Biochemist: The target is a redoxin domain-containing protein from an Actinomycetes bacterium.

Target sequence: MKRVLIVAVFATLALTSCGRDPVGTRVSQTVGVTQFSTFDRVTAPNISGTTLDGAPLALQSMRGSVVVLNSWASWCLPCNDEAAALVAASKKFAGKGVEFVGLDVSDQNSSAQDFVDTYKIPYPSIVDRSGKILNSLPGVPPEALPSTLIIDRDGNIAVRIVGAVKEPKFSELISEVLAE

Starting minibinder: DKKDLEQFIEYKQQGKAAKDEAMEQFNYILEKLKDEDYIKKFGKKYGISFIMSSIMFFRSNGLELSPEILKVFERVMKYLTKKQRKFALDKLSR

This is the structural model for those sequences.
């Protein structure tokens, strides 16, 4: 007697849902902002490098904290516009299990340091001179500046922001991920 | 104008999904840059951001910068700092 194996194969194909993102299942979408379900988030790639100050930094050493990874460049107009909001948020969440890290993309180090000094950015930035690290970030369009990932305590991408961060939504998103 | 550049950057950031919109906005800015008063103000404030964002857009989409576009970039570069101009030229020669 032949088993009904065709039904099982057909049912497996039907499990593919609309609205999938390469980073996981979307639970909220606004212009440039995507939140992902805790059940199937994609792990952030291993990000490590040398900071603008010459120190080594690896994001995997920050597991247990929520990590806000902001990709920027000194020449990037909307990166300049969002800088004060990022600094304010980094101070708001200081000591509360949230770590801010910049990724300085396709930039001159002296110009990047001028940017950091101008906005009094209190957190380190990894140098990504070639843009290779930015282009490795899943679900981020190639060379998208600015962009921000909120990475949960397990190292998985919880929120993707393409374009400038906007308050109060940005801080609300950090708080939501932190409260998980 | 700042809003025009922001619109181009916003479309560019959406990748392939907004490629045509980004190109239309880019061409709109190119047309405005024909005006000498506009290019002077725009070049001083936004010139480096426009050139770098344009290079990134064209290369990420496999597009070439035409001689006509490069002539506009040369005019914008007159309003950049020496450091900015060197950086832009190095990126173009890559």

Structural biologist: All the structures and effects here are computed predictions, with no binding measurements behind them.

Biochemist: What does K2Q+E6D do to the starting binder?

Structural biologist: It is predicted to be damaging. Glutamine lacks the charge behind binder K2's salt bridge to target D81, while aspartate keeps an acid at position 6, near that same D81. That may explain it, but the mutant cannot be placed reliably. The start remains the template, our best design so far.

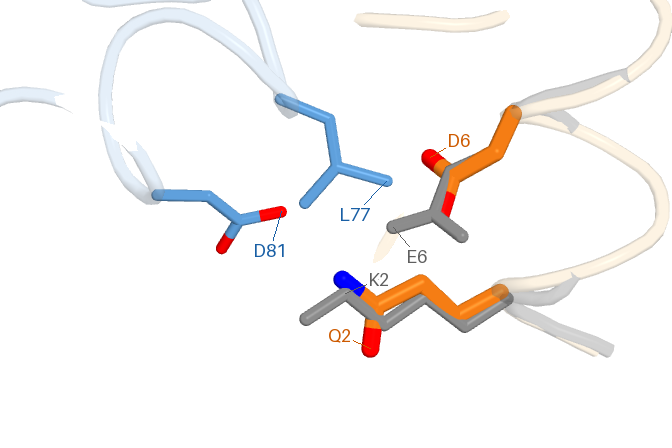
K2Q+E6D is laid onto the earlier pose, with old side chains gray, new ones orange, and target L77 and D81 blue. Throughout, dashed lines are the polar contacts of just the one model drawn; the text follows the consensus of the predictions, so the two can differ.

Biochemist: And E6Y?

Structural biologist: The modelled interaction gets much stronger. Tyrosine lies against target L77, P78 and D81, hydrogen-bonding to D81 and the L77 backbone. Replacing charge repulsion with a ring that both packs and donates a hydrogen bond probably explains the gain. This becomes the template.

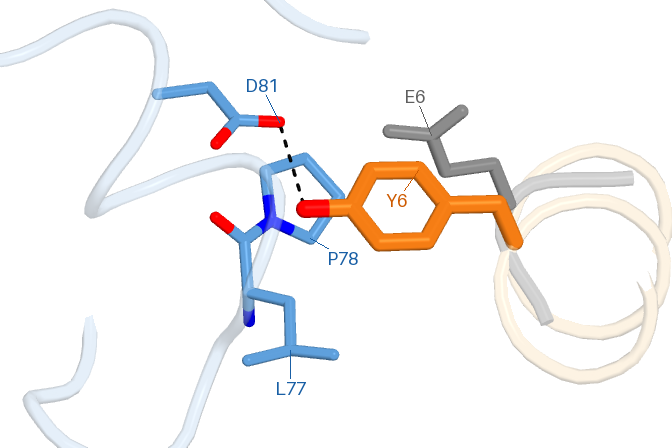
E6Y is shown with target L77, P78 and D81.

Biochemist: What about adding L5I+K12L?

Structural biologist: That is predicted to be highly advantageous, and both changes carry forward. Binder I5 still meets target L77, and L12 rests against target E143, without lysine's hydrogen bond to its backbone. Binder I9 and Q13 gain contacts with target L77 and G163, respectively. The first helix may fit more snugly, though neither change can take the credit alone.

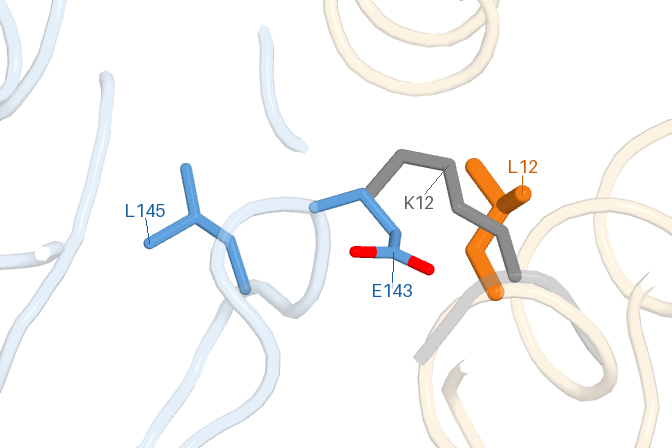
K12L appears beside target E143 and L145.

Biochemist: How does L12Y+S49Y fare?

Structural biologist: The modelled interaction becomes much weaker. Binder Y12 only grazes target E143. Y49 contacts target W75, C76 and L77 but loses serine's hydrogen bond to the W75 backbone, and binder I48 comes away from that tryptophan. Either ring may be too bulky.

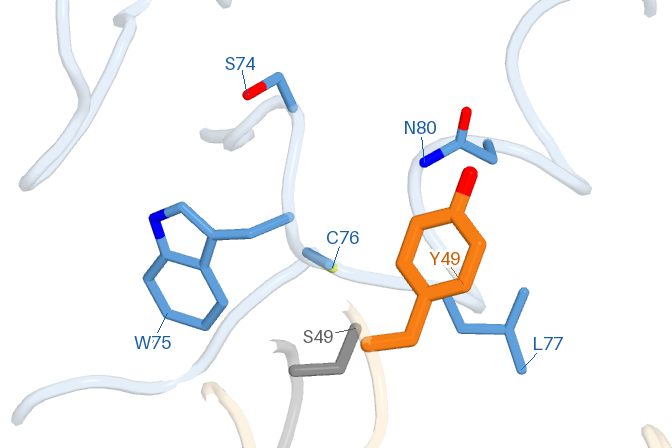
S49Y is shown with target W75, C76 and L77.

Biochemist: What happens with K83T?

Structural biologist: The change is predicted to be damaging. Binder K83, on the fifth helix, forms a salt bridge with target D114 and a hydrogen bond with S110. Threonine merely brushes target Q108 and S110, which suggests that lysine's reach and charge matter.

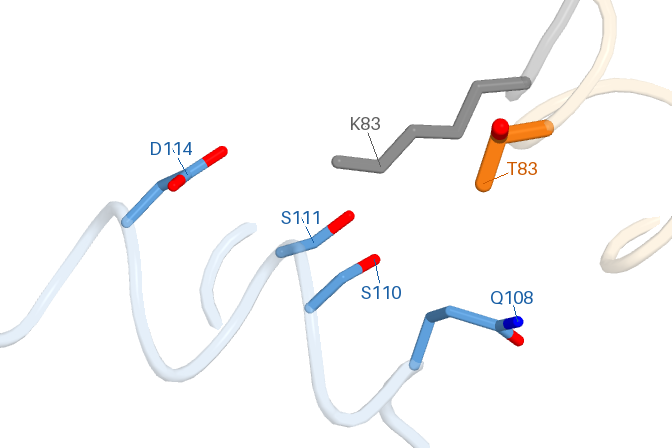
K83T appears with target Q108, S110, S111 and D114.

Biochemist: And L12G+K16G?

Structural biologist: This gives a far weaker modelled interaction. Binder position 12 loses most of its contact with target E143, which position 16 hardly reaches before or after, and binder Q13 leaves target G163. Besides removing packing surface, the flexible glycines may loosen the first two helices.

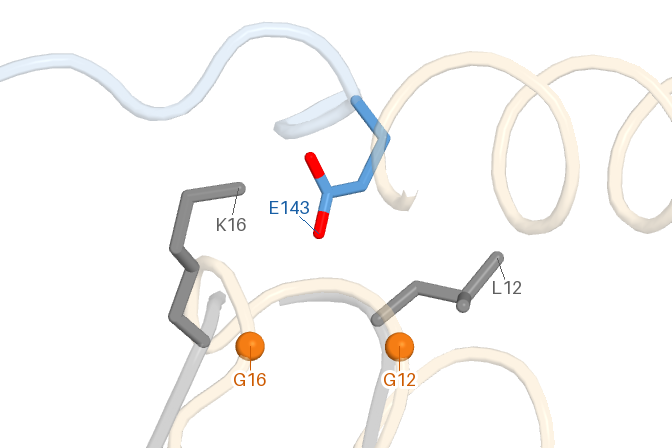
L12G+K16G is shown near target E143.

Biochemist: What does G15N+K83Q do?

Structural biologist: It is predicted to be very damaging, and no dependable pose emerges. Glutamine cannot keep the salt bridge to target D114. Binder G15 sits in a loop near target P141 and E143, where a side chain might not fit. Either change could be responsible.

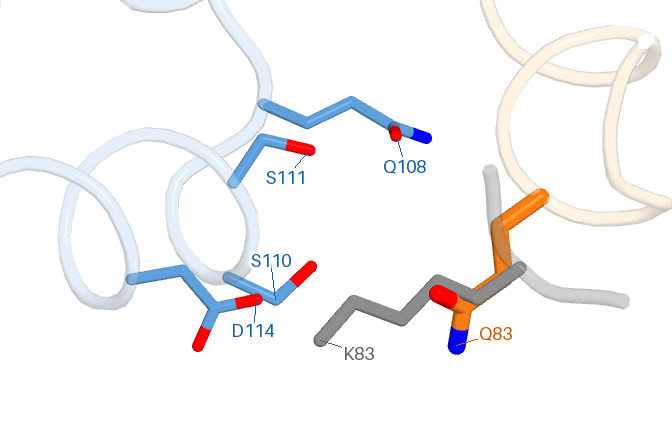
K83Q is drawn with target Q108, S110, S111 and D114.

Biochemist: How about Y46W+S49W?

Structural biologist: The modelled interaction weakens sharply. In the template, both third-helix residues touch target L77, and serine bonds to the target's W75 backbone. Tryptophans could crowd this close approach, but the mutant's placement is too uncertain to tell.

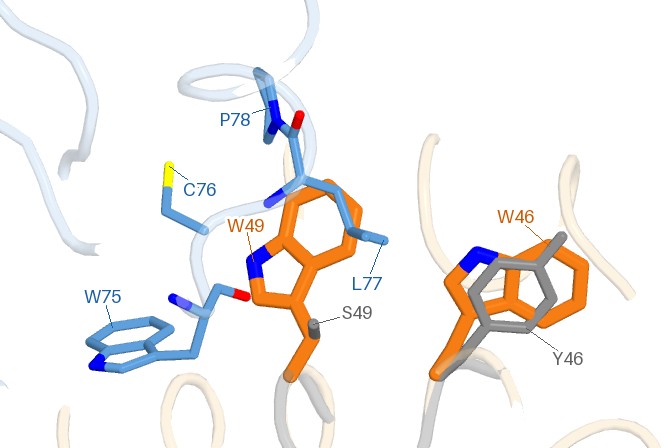
Y46W+S49W is laid onto the earlier pose beside target W75, C76, L77 and P78.

Biochemist: And F87N+R94Q?

Structural biologist: This mutant is predicted to be advantageous and becomes the template. Binder N87 keeps phenylalanine's contacts with target D107 and Q108, adding hydrogen bonds to D107 and the Q108 backbone. Binder D90 also bonds to Q108, although K83 and K91 lose hydrogen bonds to target S110 and R129, respectively. The binder's terminal Q94 only skims target R129 and S130, while arginine has no steady contact. An amide at 87 plausibly suits this polar patch, but its effect is not isolated.

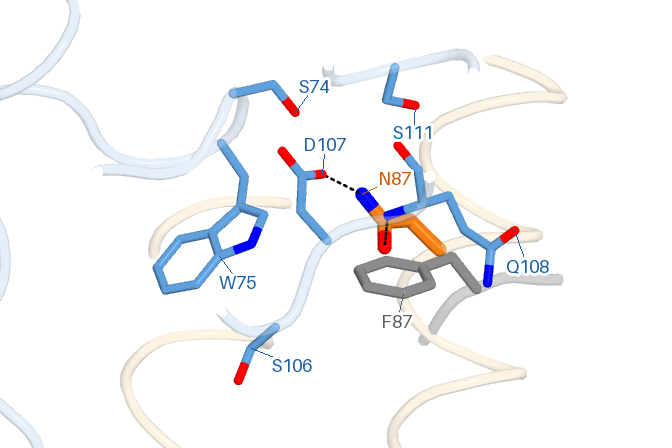
F87N is shown with target W75, S106, D107, Q108 and S111.

Biochemist: What comes of M52Y?

Structural biologist: A much weaker modelled interaction. Tyrosine contacts target W75, as methionine does, but binder N87 loses its hydrogen bonds to target D107 and Q108 and bonds to S111 instead. The rigid ring may disturb the neighbouring polar patch.

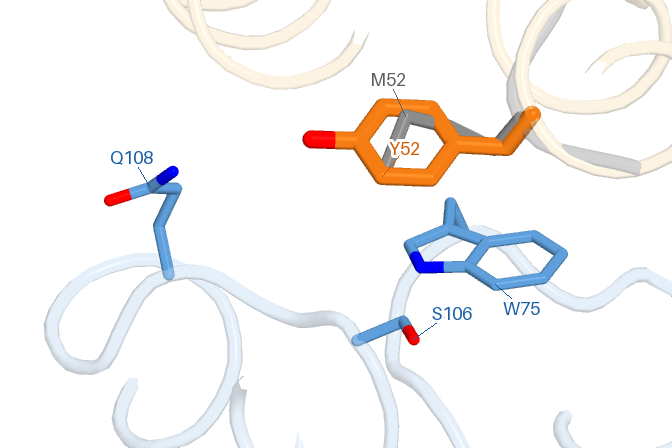
M52Y appears with target W75, S106 and Q108.

Biochemist: What about I9L+G15Q?

Structural biologist: The pair is predicted to be severely damaging. The binder adopts a different pose, losing I9's contacts with target L77 and P78, and neither new residue holds a steady contact. Isoleucine's shape, the loop glycine's flexibility, or both may be needed.

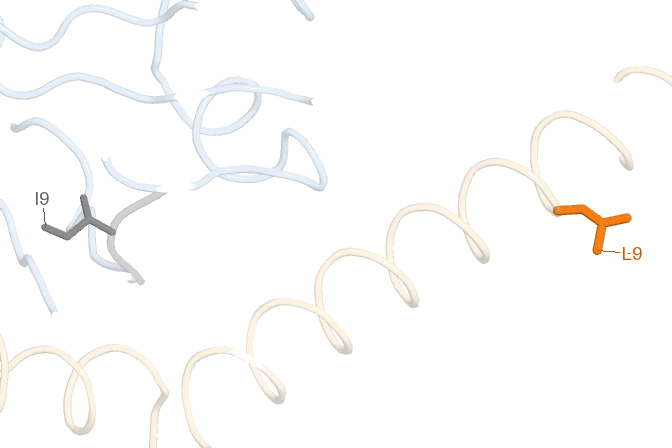
I9L is shown with the old binder laid onto the new pose and no target residue close enough to draw.

Biochemist: And L12M+K91Q?

Structural biologist: It is predicted to be tolerated, with no clear gain, so the template stays. Methionine lies against target E143 as leucine does. Glutamine keeps touching target S106 without lysine's hydrogen bond, and binder S60 loses its bond to E143. Both bonds appear dispensable in this setting.

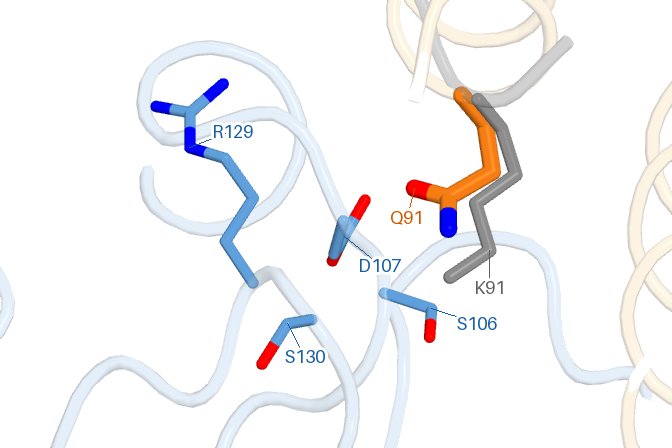
K91Q is drawn with target S106, D107, R129 and S130.

Biochemist: How does L12I+M52I do?

Structural biologist: The modelled interaction gets far weaker. The pose shifts, and these positions lose hold of target E143 and W75, respectively. Binder M56, S60 and N87 shed contacts too. Isoleucine branches close to the backbone, so shape may be the problem at either site.

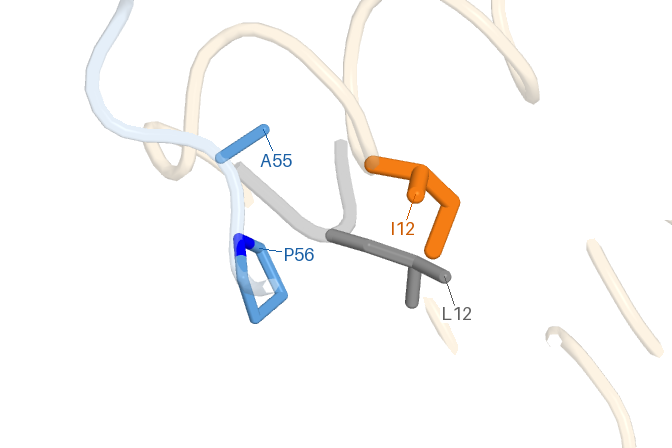
L12I is shown near target A55 and P56, with the old binder laid onto the new pose.

Biochemist: What about I5K+S53T?

Structural biologist: That is predicted to be highly damaging, leaving no trustworthy pose. Lysine puts a charge where binder I5 meets the hydrophobic target L77, and threonine adds a branch near target W75. Both are plausible causes.

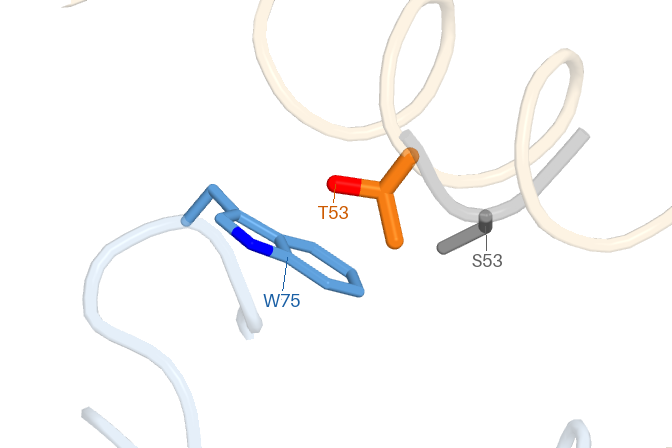
S53T is laid onto the earlier pose beside target W75.

Biochemist: And Y46R+K91N?

Structural biologist: The modelled interaction is essentially unchanged, and the template stays. Binder positions 46 and 91 now scarcely reach target L77 and S106, respectively, while binder K83 gains contact with target S110. Neither original side chain seems essential.

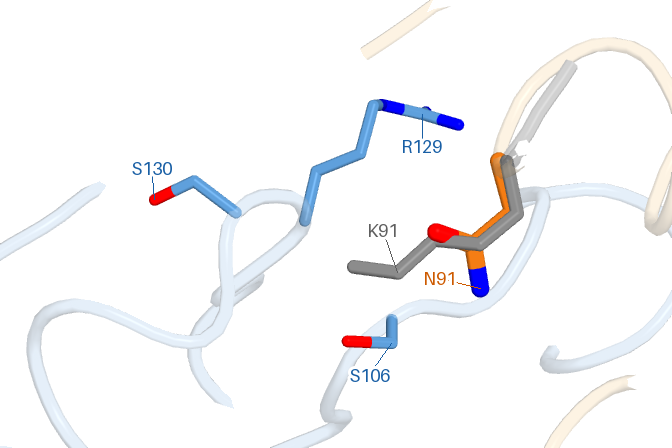
K91N appears with target S106, R129 and S130.

Biochemist: What does Q14M do?

Structural biologist: It is predicted to be tolerated, without benefit, and is not kept. Either side chain only grazes target P141, so this first-helix position probably contributes little.

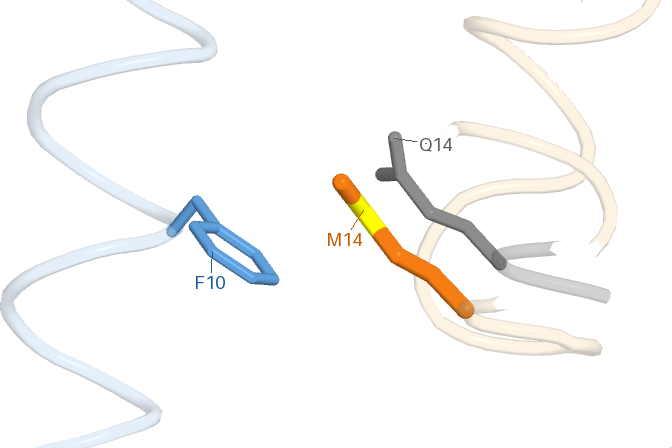
Q14M is shown with target F10.

Biochemist: Which design comes out best overall?

Structural biologist: The one carrying L5I+E6Y+K12L+F87N+R94Q. Its modelled interaction is much stronger than the start's, and its interface is confidently predicted.

Its sequence: DKKDIYQFIEYLQQGKAAKDEAMEQFNYILEKLKDEDYIKKFGKKYGISFIMSSIMFFRSNGLELSPEILKVFERVMKYLTKKQRKNALDKLSQ

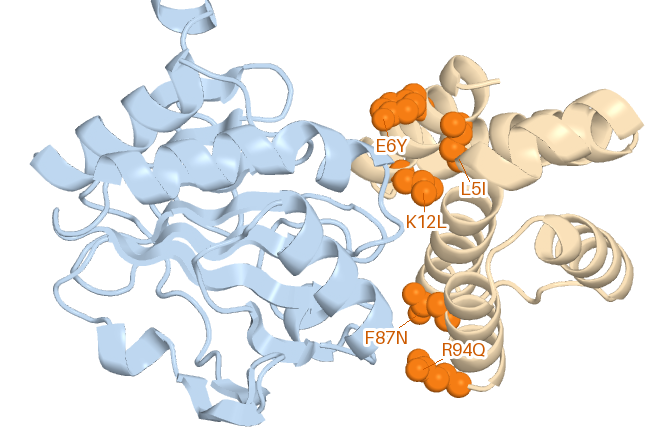
The final complex shows the target in pale blue and the binder in pale orange, with changed side chains as orange spheres.

Biochemist: So what does this target want from a binder?

Structural biologist: The predictions favor hydrophobic cover for target L77 and P78 from binder I5 and I9, with tyrosine at 6 bonding to target D81. Binder I48, M52 and M56 surround target W75, whose backbone takes a hydrogen bond from the binder's small S49. Leucine or methionine at binder position 12 suits target E143. On the polar side, they favor binder K83 opposite target D114, and binder N87 and D90 hydrogen-bonding into the target's D107 and Q108 patch. Binder positions 14 and 91 look permissive.

They disfavor an acid at binder position 6, tyrosine at 52 and losing the lysine at 83. Less certainly, because the changes come in pairs, they also argue against large rings at 49, lysine at 5, leucine at 9, isoleucine at 12 or 52, glycines at 12 and 16, and replacing the loop glycine at 15.